# Reading mutations in a minibinder against Bullifex DNA-deoxyinosine glycosylase

Target, DNA-deoxyinosine glycosylase from Bullifex: MKRSEVKHNIEPLYDSNSRILILGSFPSVKSREIQFFYGHKNNRFWPIMEKLFNVKLNNIEEKKIFLHSNHIALWDVIGSCTIEGSDDGSIKDVKPNDITLITNSAPIERIFVNGKKAYELFLKYNKQEATLLPSTSSANASYSFDRLLEHWCVIKY

Starting minibinder, 91 residues: MTPKEAIRALKRKQYRFVRRMSRKMKKAKTKKARKKVLKENEDDLDDLFEYVMNAEPDPDEVLTEDDKKTERQMYSVLVDFLNYAEEKMQQ

Modelled complex:
Amino acid sequence: MKRSEVKHNIEPLYDSNSRILILGSFPSVKSREIQFFYGHKNNRFWPIMEKLFNVKLNNIEEKKIFLHSNHIALWDVIGSCTIEGSDDGSIKDVKPNDITLITNSAPIERIFVNGKKAYELFLKYNKQEATLLPSTSSANASYSFDRLLEHWCVIKY
Amino acid sequence: MTPKEAIRALKRKQYRFVRRMSRKMKKAKTKKARKKVLKENEDDLDDLFEYVMNAEPDPDEVLTEDDKKTERQMYSVLVDFLNYAEEKMQQ
Repeated sequence: MKRSEVKHNIEPLYDSNSRILILGSFPSVKSREIQFFYGHKNNRFWPIMEKLFNVKLNNIEEKKIFLHSNHIALWDVIGSCTIEGSDDGSIKDVKPNDITLITNSAPIERIFVNGKKAYELFLKYNKQEATLLPSTSSANASYSFDRLLEHWCVIKY
Repeated sequence: MTPKEAIRALKRKQYRFVRRMSRKMKKAKTKKARKKVLKENEDDLDDLFEYVMNAEPDPDEVLTEDDKKTERQMYSVLVDFLNYAEEKMQQ
């Protein structure tokens, strides 16, 4: 029995100077459309970066420069997912990204995971230590922008 | 409404939405028509995706294993729809 595998992975963004890695769960529809991280118009990730680092980020190229200049790598925990036509509805064929591709190539000191669901998936498939941060998605309604900032500020240190 | 009731309500809303989208995609016979269907519903699809993947309970609440299973089923429904839509965009 075969169901289609989702191949909407976004390539990791990092360089040999990356010091922190921030992981989401899986790219949103908008992020896949524009082929860049956190593309949903209401996601607070980029506004949080602008506030924490006191910058304006108006387009993808400025965001890339910002990430490299601040030694921030981005990727997602899940690279692909297949569903084996099972009626139990489990995600049995989740294919995690191999984050050692980044950790073997860059001096990653801290790993942060954006959102509780992503973090639970991270722990299931990975042995590295990581810090859970509250999801920047607007769907995470219990976290105001200021409350997110209180948690996300840890990425600067 | 309890967290279990909220999860089940979202699951039903997701199921109805995905069925409607699948029917619209099936009726759209050209790539241009299929792009139009996706574009017209992109915001609703993105909102559904974001809520399913990123809604978090109050920090003092703990989801049961049954609740977590239901959330994984909701994720699976989204993945299946995305794969279906990708196949249709190639036709």

The binder's second helix initially lies across target residues Phe26 to Lys30, His40, Ser135 and Ser137. The following loop reaches target Lys116, and the third helix meets target Val6, Arg32 and Cys81. All structures and binding effects here are inferred by computation, not observed. Each mutant is compared with its parent sequence, the best design so far.

## E50P/E56N

Binder Glu50, in helix 2, touches target His40 and hydrogen-bonds to Ser137. The binder's loop residue Glu56 bonds to the backbone of target Lys116 and touches Asn140. Is predicted binding up, down or flat?

Result: Far down, with no reliable placement on the target. Proline may disrupt the helix, though either mutation could be responsible.

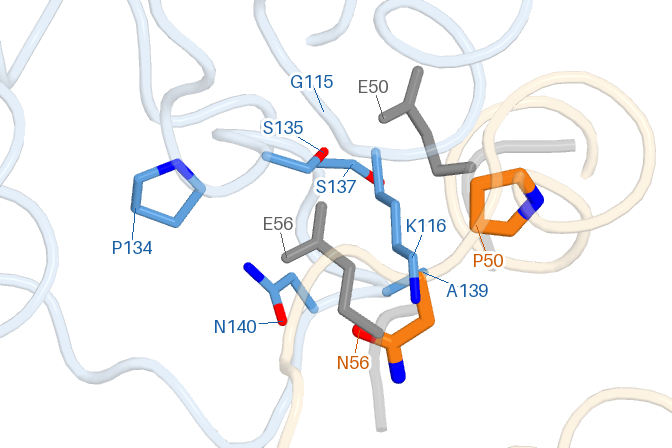
E50P/E56N near target Lys116, Ser137 and Asn140, with old side chains gray, new ones orange and target residues blue. These views use one predicted model apiece and draw its polar contacts as dashes; the discussion ignores those that don't recur across predictions.

## M53A/E56R

Binder Met53, in helix 2, only grazes target Ser25 and Lys117, while binder Glu56 holds the target's Lys116 backbone. Is this mutant predicted to bind better than the parent sequence?

Result: No, it is poorer, and its position is uncertain. Arginine may be repelled by the target's lysines, but losing methionine could also matter.

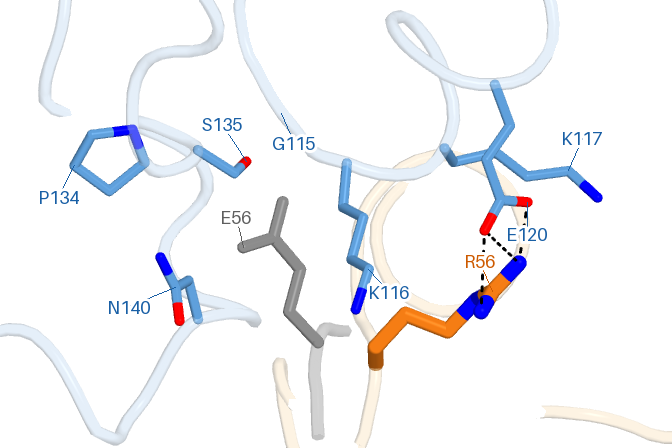
E56R near target Lys116, Lys117 and Glu120.

## E56L

Here binder Glu56, which rests against target Lys116 and Asn140, changes alone. How would leucine alter the interaction?

Result: It is predicted to weaken it greatly, leaving no convincing complex. Leucine's side chain has neither charge nor a hydrogen-bond acceptor, suggesting that the carboxylate helps secure the loop.

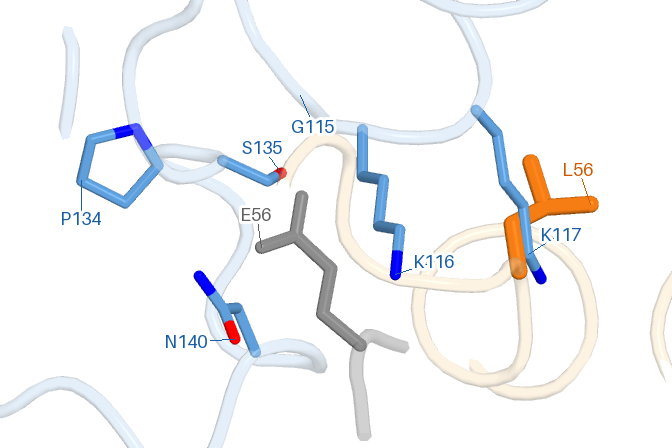
E56L laid onto the parent's pose, near target Lys116 and Asn140.

## A55L/E56R

In the binder's loop, Ala55 brushes target Lys117 and Ala139, and Glu56 bonds to target Lys116. Is replacing both positive, negative or null for predicted affinity?

Result: Negative, most likely. No dependable pose emerges, as with the earlier mutants lacking Glu56, so that loss is the likelier cause.

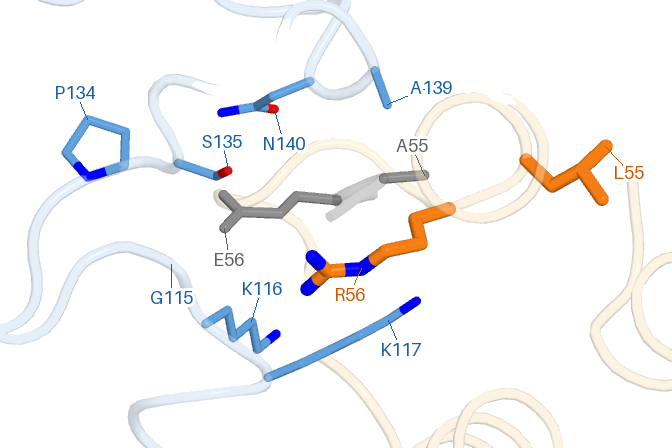
A55L/E56R laid onto the parent's pose, near target Lys116, Lys117 and Ala139.

## D46V/E50G

In binder helix 2, Asp46 hydrogen-bonds to the backbone of target Val29 and Lys30, and Glu50 to target Ser137. Is this mutant a predicted improvement or a regression?

Result: A large regression, without a trustworthy pose. Neither replacement offers those bonds, and glycine may also loosen the helix.

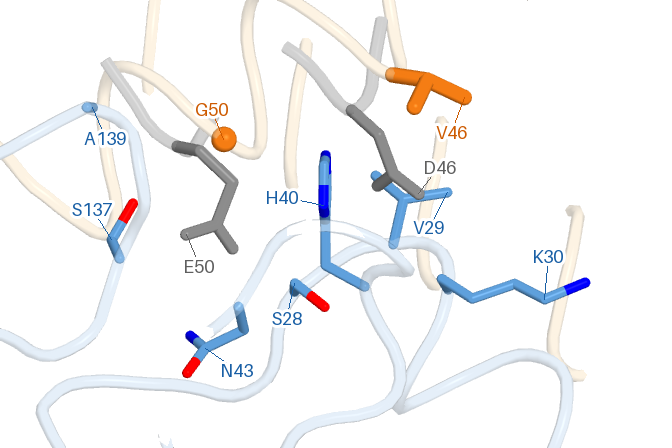
D46V/E50G laid onto the parent's pose, near target Val29, Lys30 and Ser137.

## N83W

Binder Asn83, in helix 3, sits against target Val6 and bonds to its backbone. Can you order N83W without expecting to lose binding?

Result: No, predicted binding drops, and the binder's placement becomes unclear. Tryptophan may be too bulky to stand in for a small polar amide.

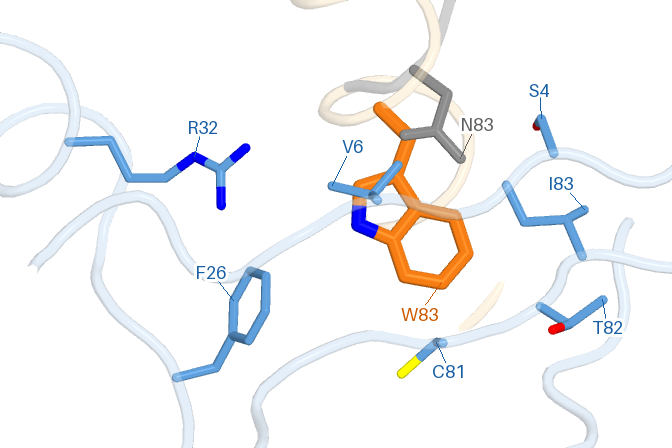
N83W near target Ser4, Val6 and Arg32.

## Y75F/V79A

Both positions lie in binder helix 3, where Tyr75 skims target Phe26 and Ile78, and Val79 leans on target Cys81. Does predicted binding go up, go down or stay flat?

Result: Far up, and this becomes the parent sequence. The binder shifts, setting Phe75 against target Gly89 and Ser90, and Ala79 against target Lys2 and Arg3. Helix 1 now reaches target Ala141 and Ser142, and binder Glu42 leaves the like-charged target Glu33. Trimming helix 3 may permit this better seating, but neither mutation can be credited alone.

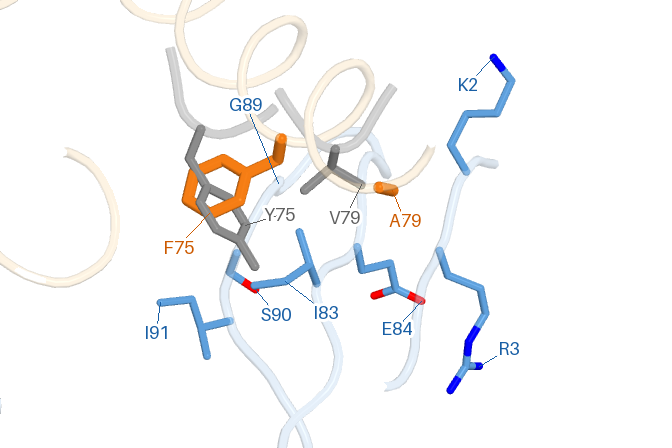
Y75F/V79A near target Lys2, Arg3, Gly89 and Ser90, with the old binder laid onto the new pose.

## A55L

Binder Ala55 now hydrogen-bonds through its backbone to target Lys117. Does leucine make a better predicted binder?

Result: No, they are on par, so the parent stays. Leucine only grazes target Lys117 and Ala139, while binder Asp47 and Met53 gain hydrogen bonds that may offset the lost one.

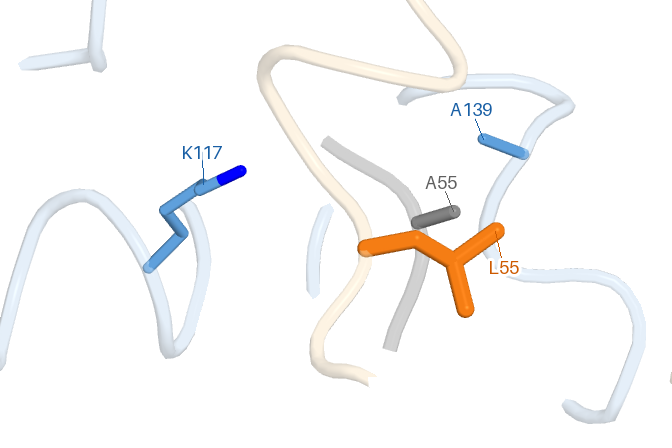
A55L beside target Lys117 and Ala139.

## M53F

Binder Met53 now nestles against target Phe26 and Ile91. How would phenylalanine change the modelled interaction?

Result: It likely wouldn't change its strength, and methionine stays. The ring additionally reaches target Ile78, Cys81 and Ile83, but binder Tyr51 and Glu56 lose contacts. This hydrophobic patch appears to accept either side chain.

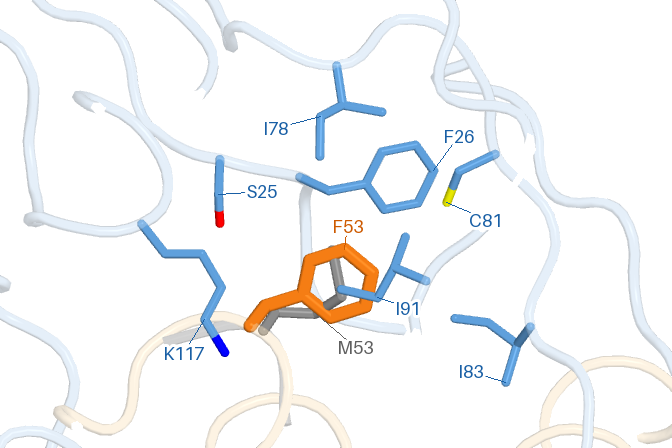
M53F among target Phe26, Ile78, Cys81, Ile83 and Ile91.

## E50Q/A79L

Binder Glu50 rests on target His40, and binder Ala79 on target Lys2 and Arg3. Would you rate this pair positive, negative or null for predicted affinity?

Result: Null, most likely, so neither is kept. Gln50 moves to target Ser28, and Leu79 adds target Ser4 and Ile83. Contacts lost at binder Tyr51, Val52 and Phe75 may cancel the gains. Position 79 apparently need not be small.

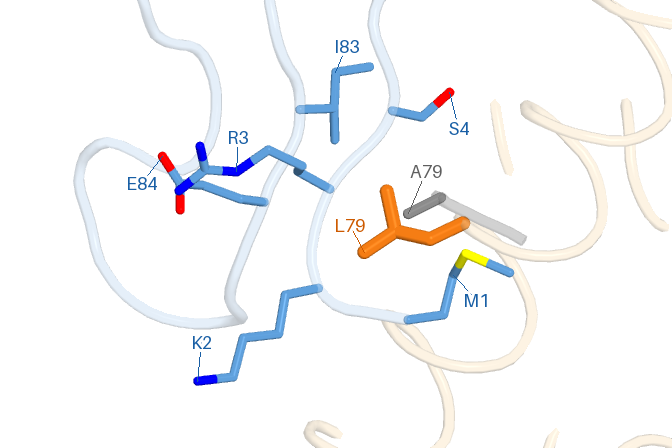
A79L near target Lys2, Arg3, Ser4 and Ile83.

## D46A/A79G

Binder Asp46 still grips the backbone of target Val29 and Lys30, while binder Ala79 meets target Lys2 and Arg3. Is shortening both an improvement or a regression in predicted binding?

Result: A regression. Ala46 loses the hydrogen bonds, Gly79 scarcely reaches the target, and the salt bridge from binder Lys88 to target Glu33 disappears. Either truncation could contribute.

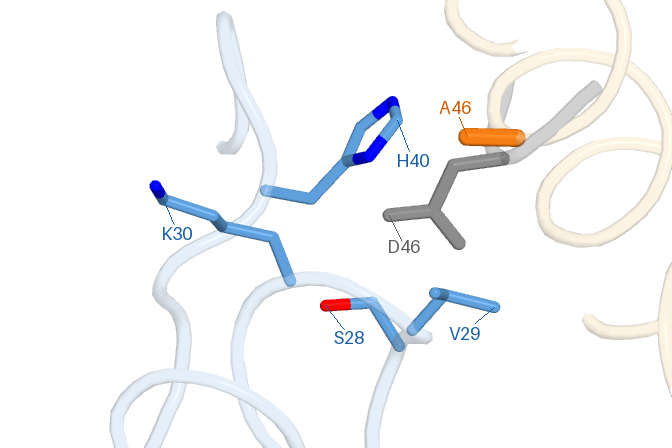
D46A near target Ser28, Val29, Lys30 and His40.

## D46Y

Besides its hydrogen bonds, binder Asp46 contacts target Ser28, Val29 and His40. Can you switch to tyrosine without sacrificing binding?

Result: Yes, binding is predicted to hold steady, though the parent is retained. Tyr46 lies along target Val29 and Lys30 and hydrogen-bonds to Glu33, which plausibly compensates for aspartate's lost bonds.

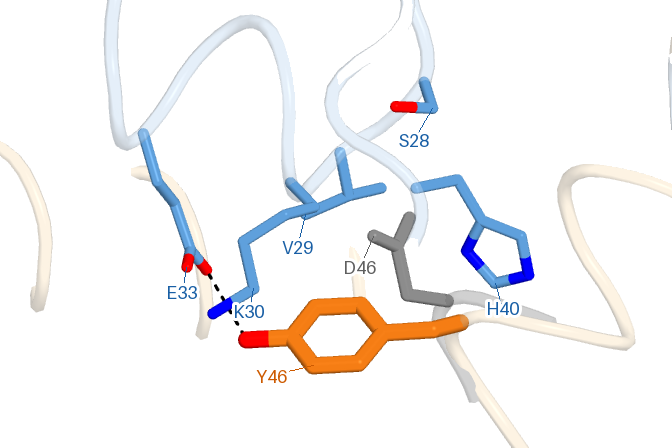
D46Y near target Val29, Lys30 and Glu33.

## P3Y

Binder Pro3, early in helix 1, sits against target Ser142. Does tyrosine leave predicted binding up, down or flat?

Result: Far down. The binder shifts, Tyr3 merely brushes target Lys117, and binder Ala6, Ile7 and Leu10 lose their contacts. The large ring may keep helix 1 from settling.

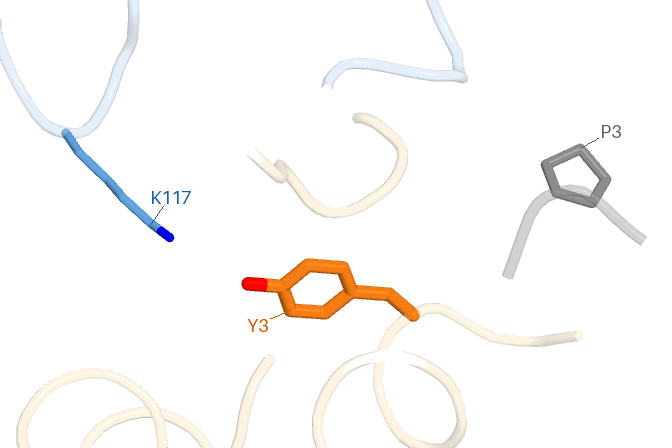
P3Y near target Lys117, with the old binder laid onto the new pose.

## S76Y

Binder Ser76, in helix 3, touches target Lys2. Is the tyrosine version expected to bind better than the parent sequence?

Result: No, it is much poorer. Tyr76 finds target Ile91 and Val94, but in a shifted pose that costs helix 1 its hold on target Ala141 and Ser142. The parent's arrangement probably lacks room for the ring.

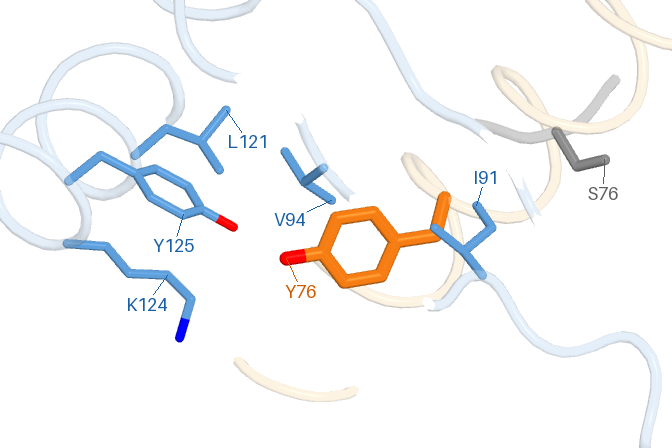
S76Y near target Ile91 and Val94, with the old binder laid onto the new pose.

## I7R

Binder Ile7, in helix 1, leans on target Ser142. How would arginine change the interaction?

Result: It is predicted to strengthen it, and I7R joins the parent sequence. Arg7 only skims target Ala141 and Ser142, so the contacts do not explain the gain.

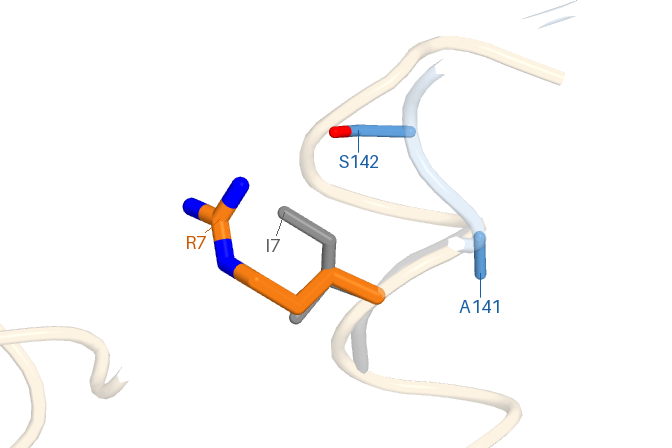
I7R beside target Ala141 and Ser142.

## A55I

Binder Ala55 retains its backbone bond to target Lys117. Is isoleucine positive, negative or null for predicted affinity?

Result: Null, most likely, and alanine stays. Ile55 hardly meets target Lys117 and Ala139, and binder Glu86 loses its salt bridge to target Arg32. As with leucine, extra bulk seems to find little to hold.

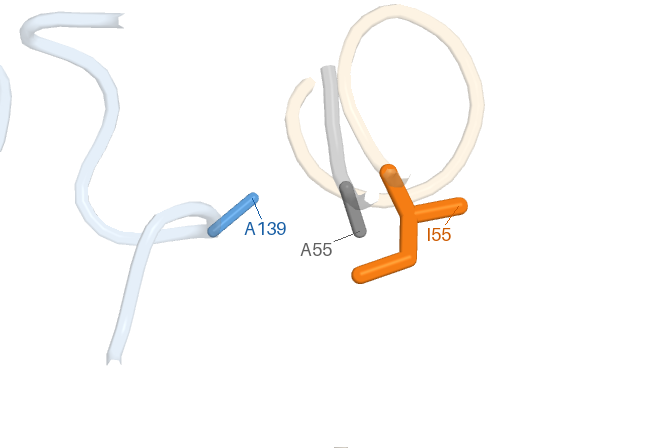
A55I beside target Ala139.

## R7Y/V52A

Binder Arg7 grazes target Ala141 and Ser142. Binder Val52, in helix 2, touches target Ile91 and bonds through its backbone to target Lys117. Is the pair a predicted improvement or a regression?

Result: Neither; it performs on par and is not kept. Tyr7 brushes target Ala141. Ala52 gives up the Ile91 contact but keeps its backbone bond, and binder Glu56 regains its bond to target Lys116, perhaps compensating. Position 7 may not need a positive charge.

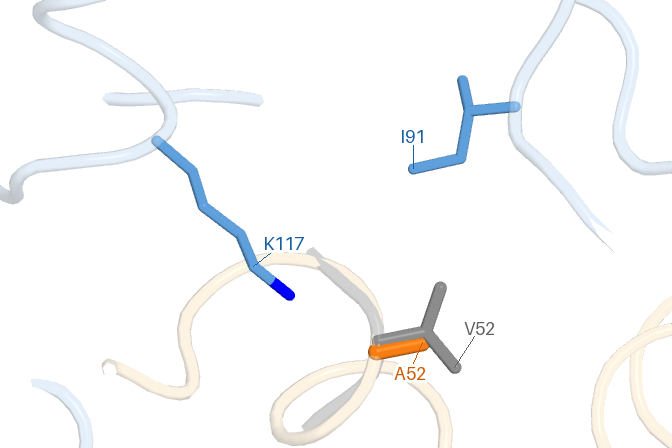
V52A near target Ile91 and Lys117.

## What this target wants from a binder

The best design carries I7R/Y75F/V79A and is predicted to bind far better than the start, with a confidently modelled interface.

Its sequence: MTPKEARRALKRKQYRFVRRMSRKMKKAKTKKARKKVLKENEDDLDDLFEYVMNAEPDPDEVLTEDDKKTERQMFSVLADFLNYAEEKMQQ

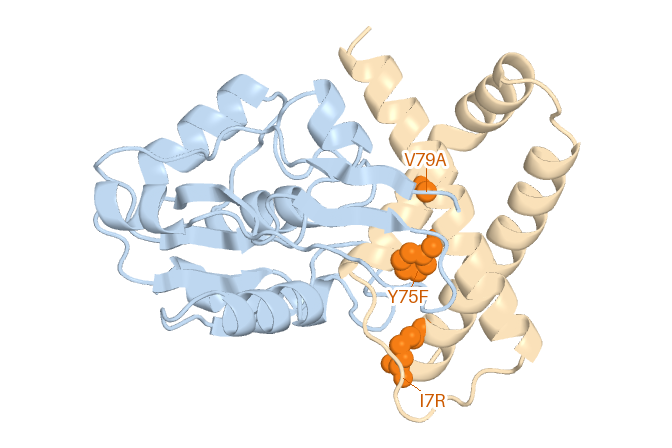
The whole final complex, with the target pale blue, the binder pale orange and the I7R/Y75F/V79A side chains as orange spheres.

In binder helix 2, the predictions favor hydrophobic side chains flanked by polar ones. Phe49 and Met53 cover target Phe26, Ile83 and Ile91, with phenylalanine equally acceptable at 53. Binder position 46 suits aspartate or tyrosine, both able to hydrogen-bond, while Glu50 and Asn54 bond to target Ser137 and Ser25.

In helix 3, they favor Phe75 paired with Ala79, a small Ser76 and a polar Asn83. Binder Asp80, Glu86 and Lys88 complement the charges of target Lys2, Arg32 and Glu33. In helix 1, they favor a compact Pro3 and arginine over isoleucine at 7.

The predictions argue against large aromatic residues at binder positions 3, 76 and 83, and against replacing Glu56, although 56 and 83 are tested only in the starting design. Proline or glycine within the contacting helices also looks risky, on the evidence of double mutants alone. Extra hydrophobic bulk at 53 or 55 brings no predicted gain.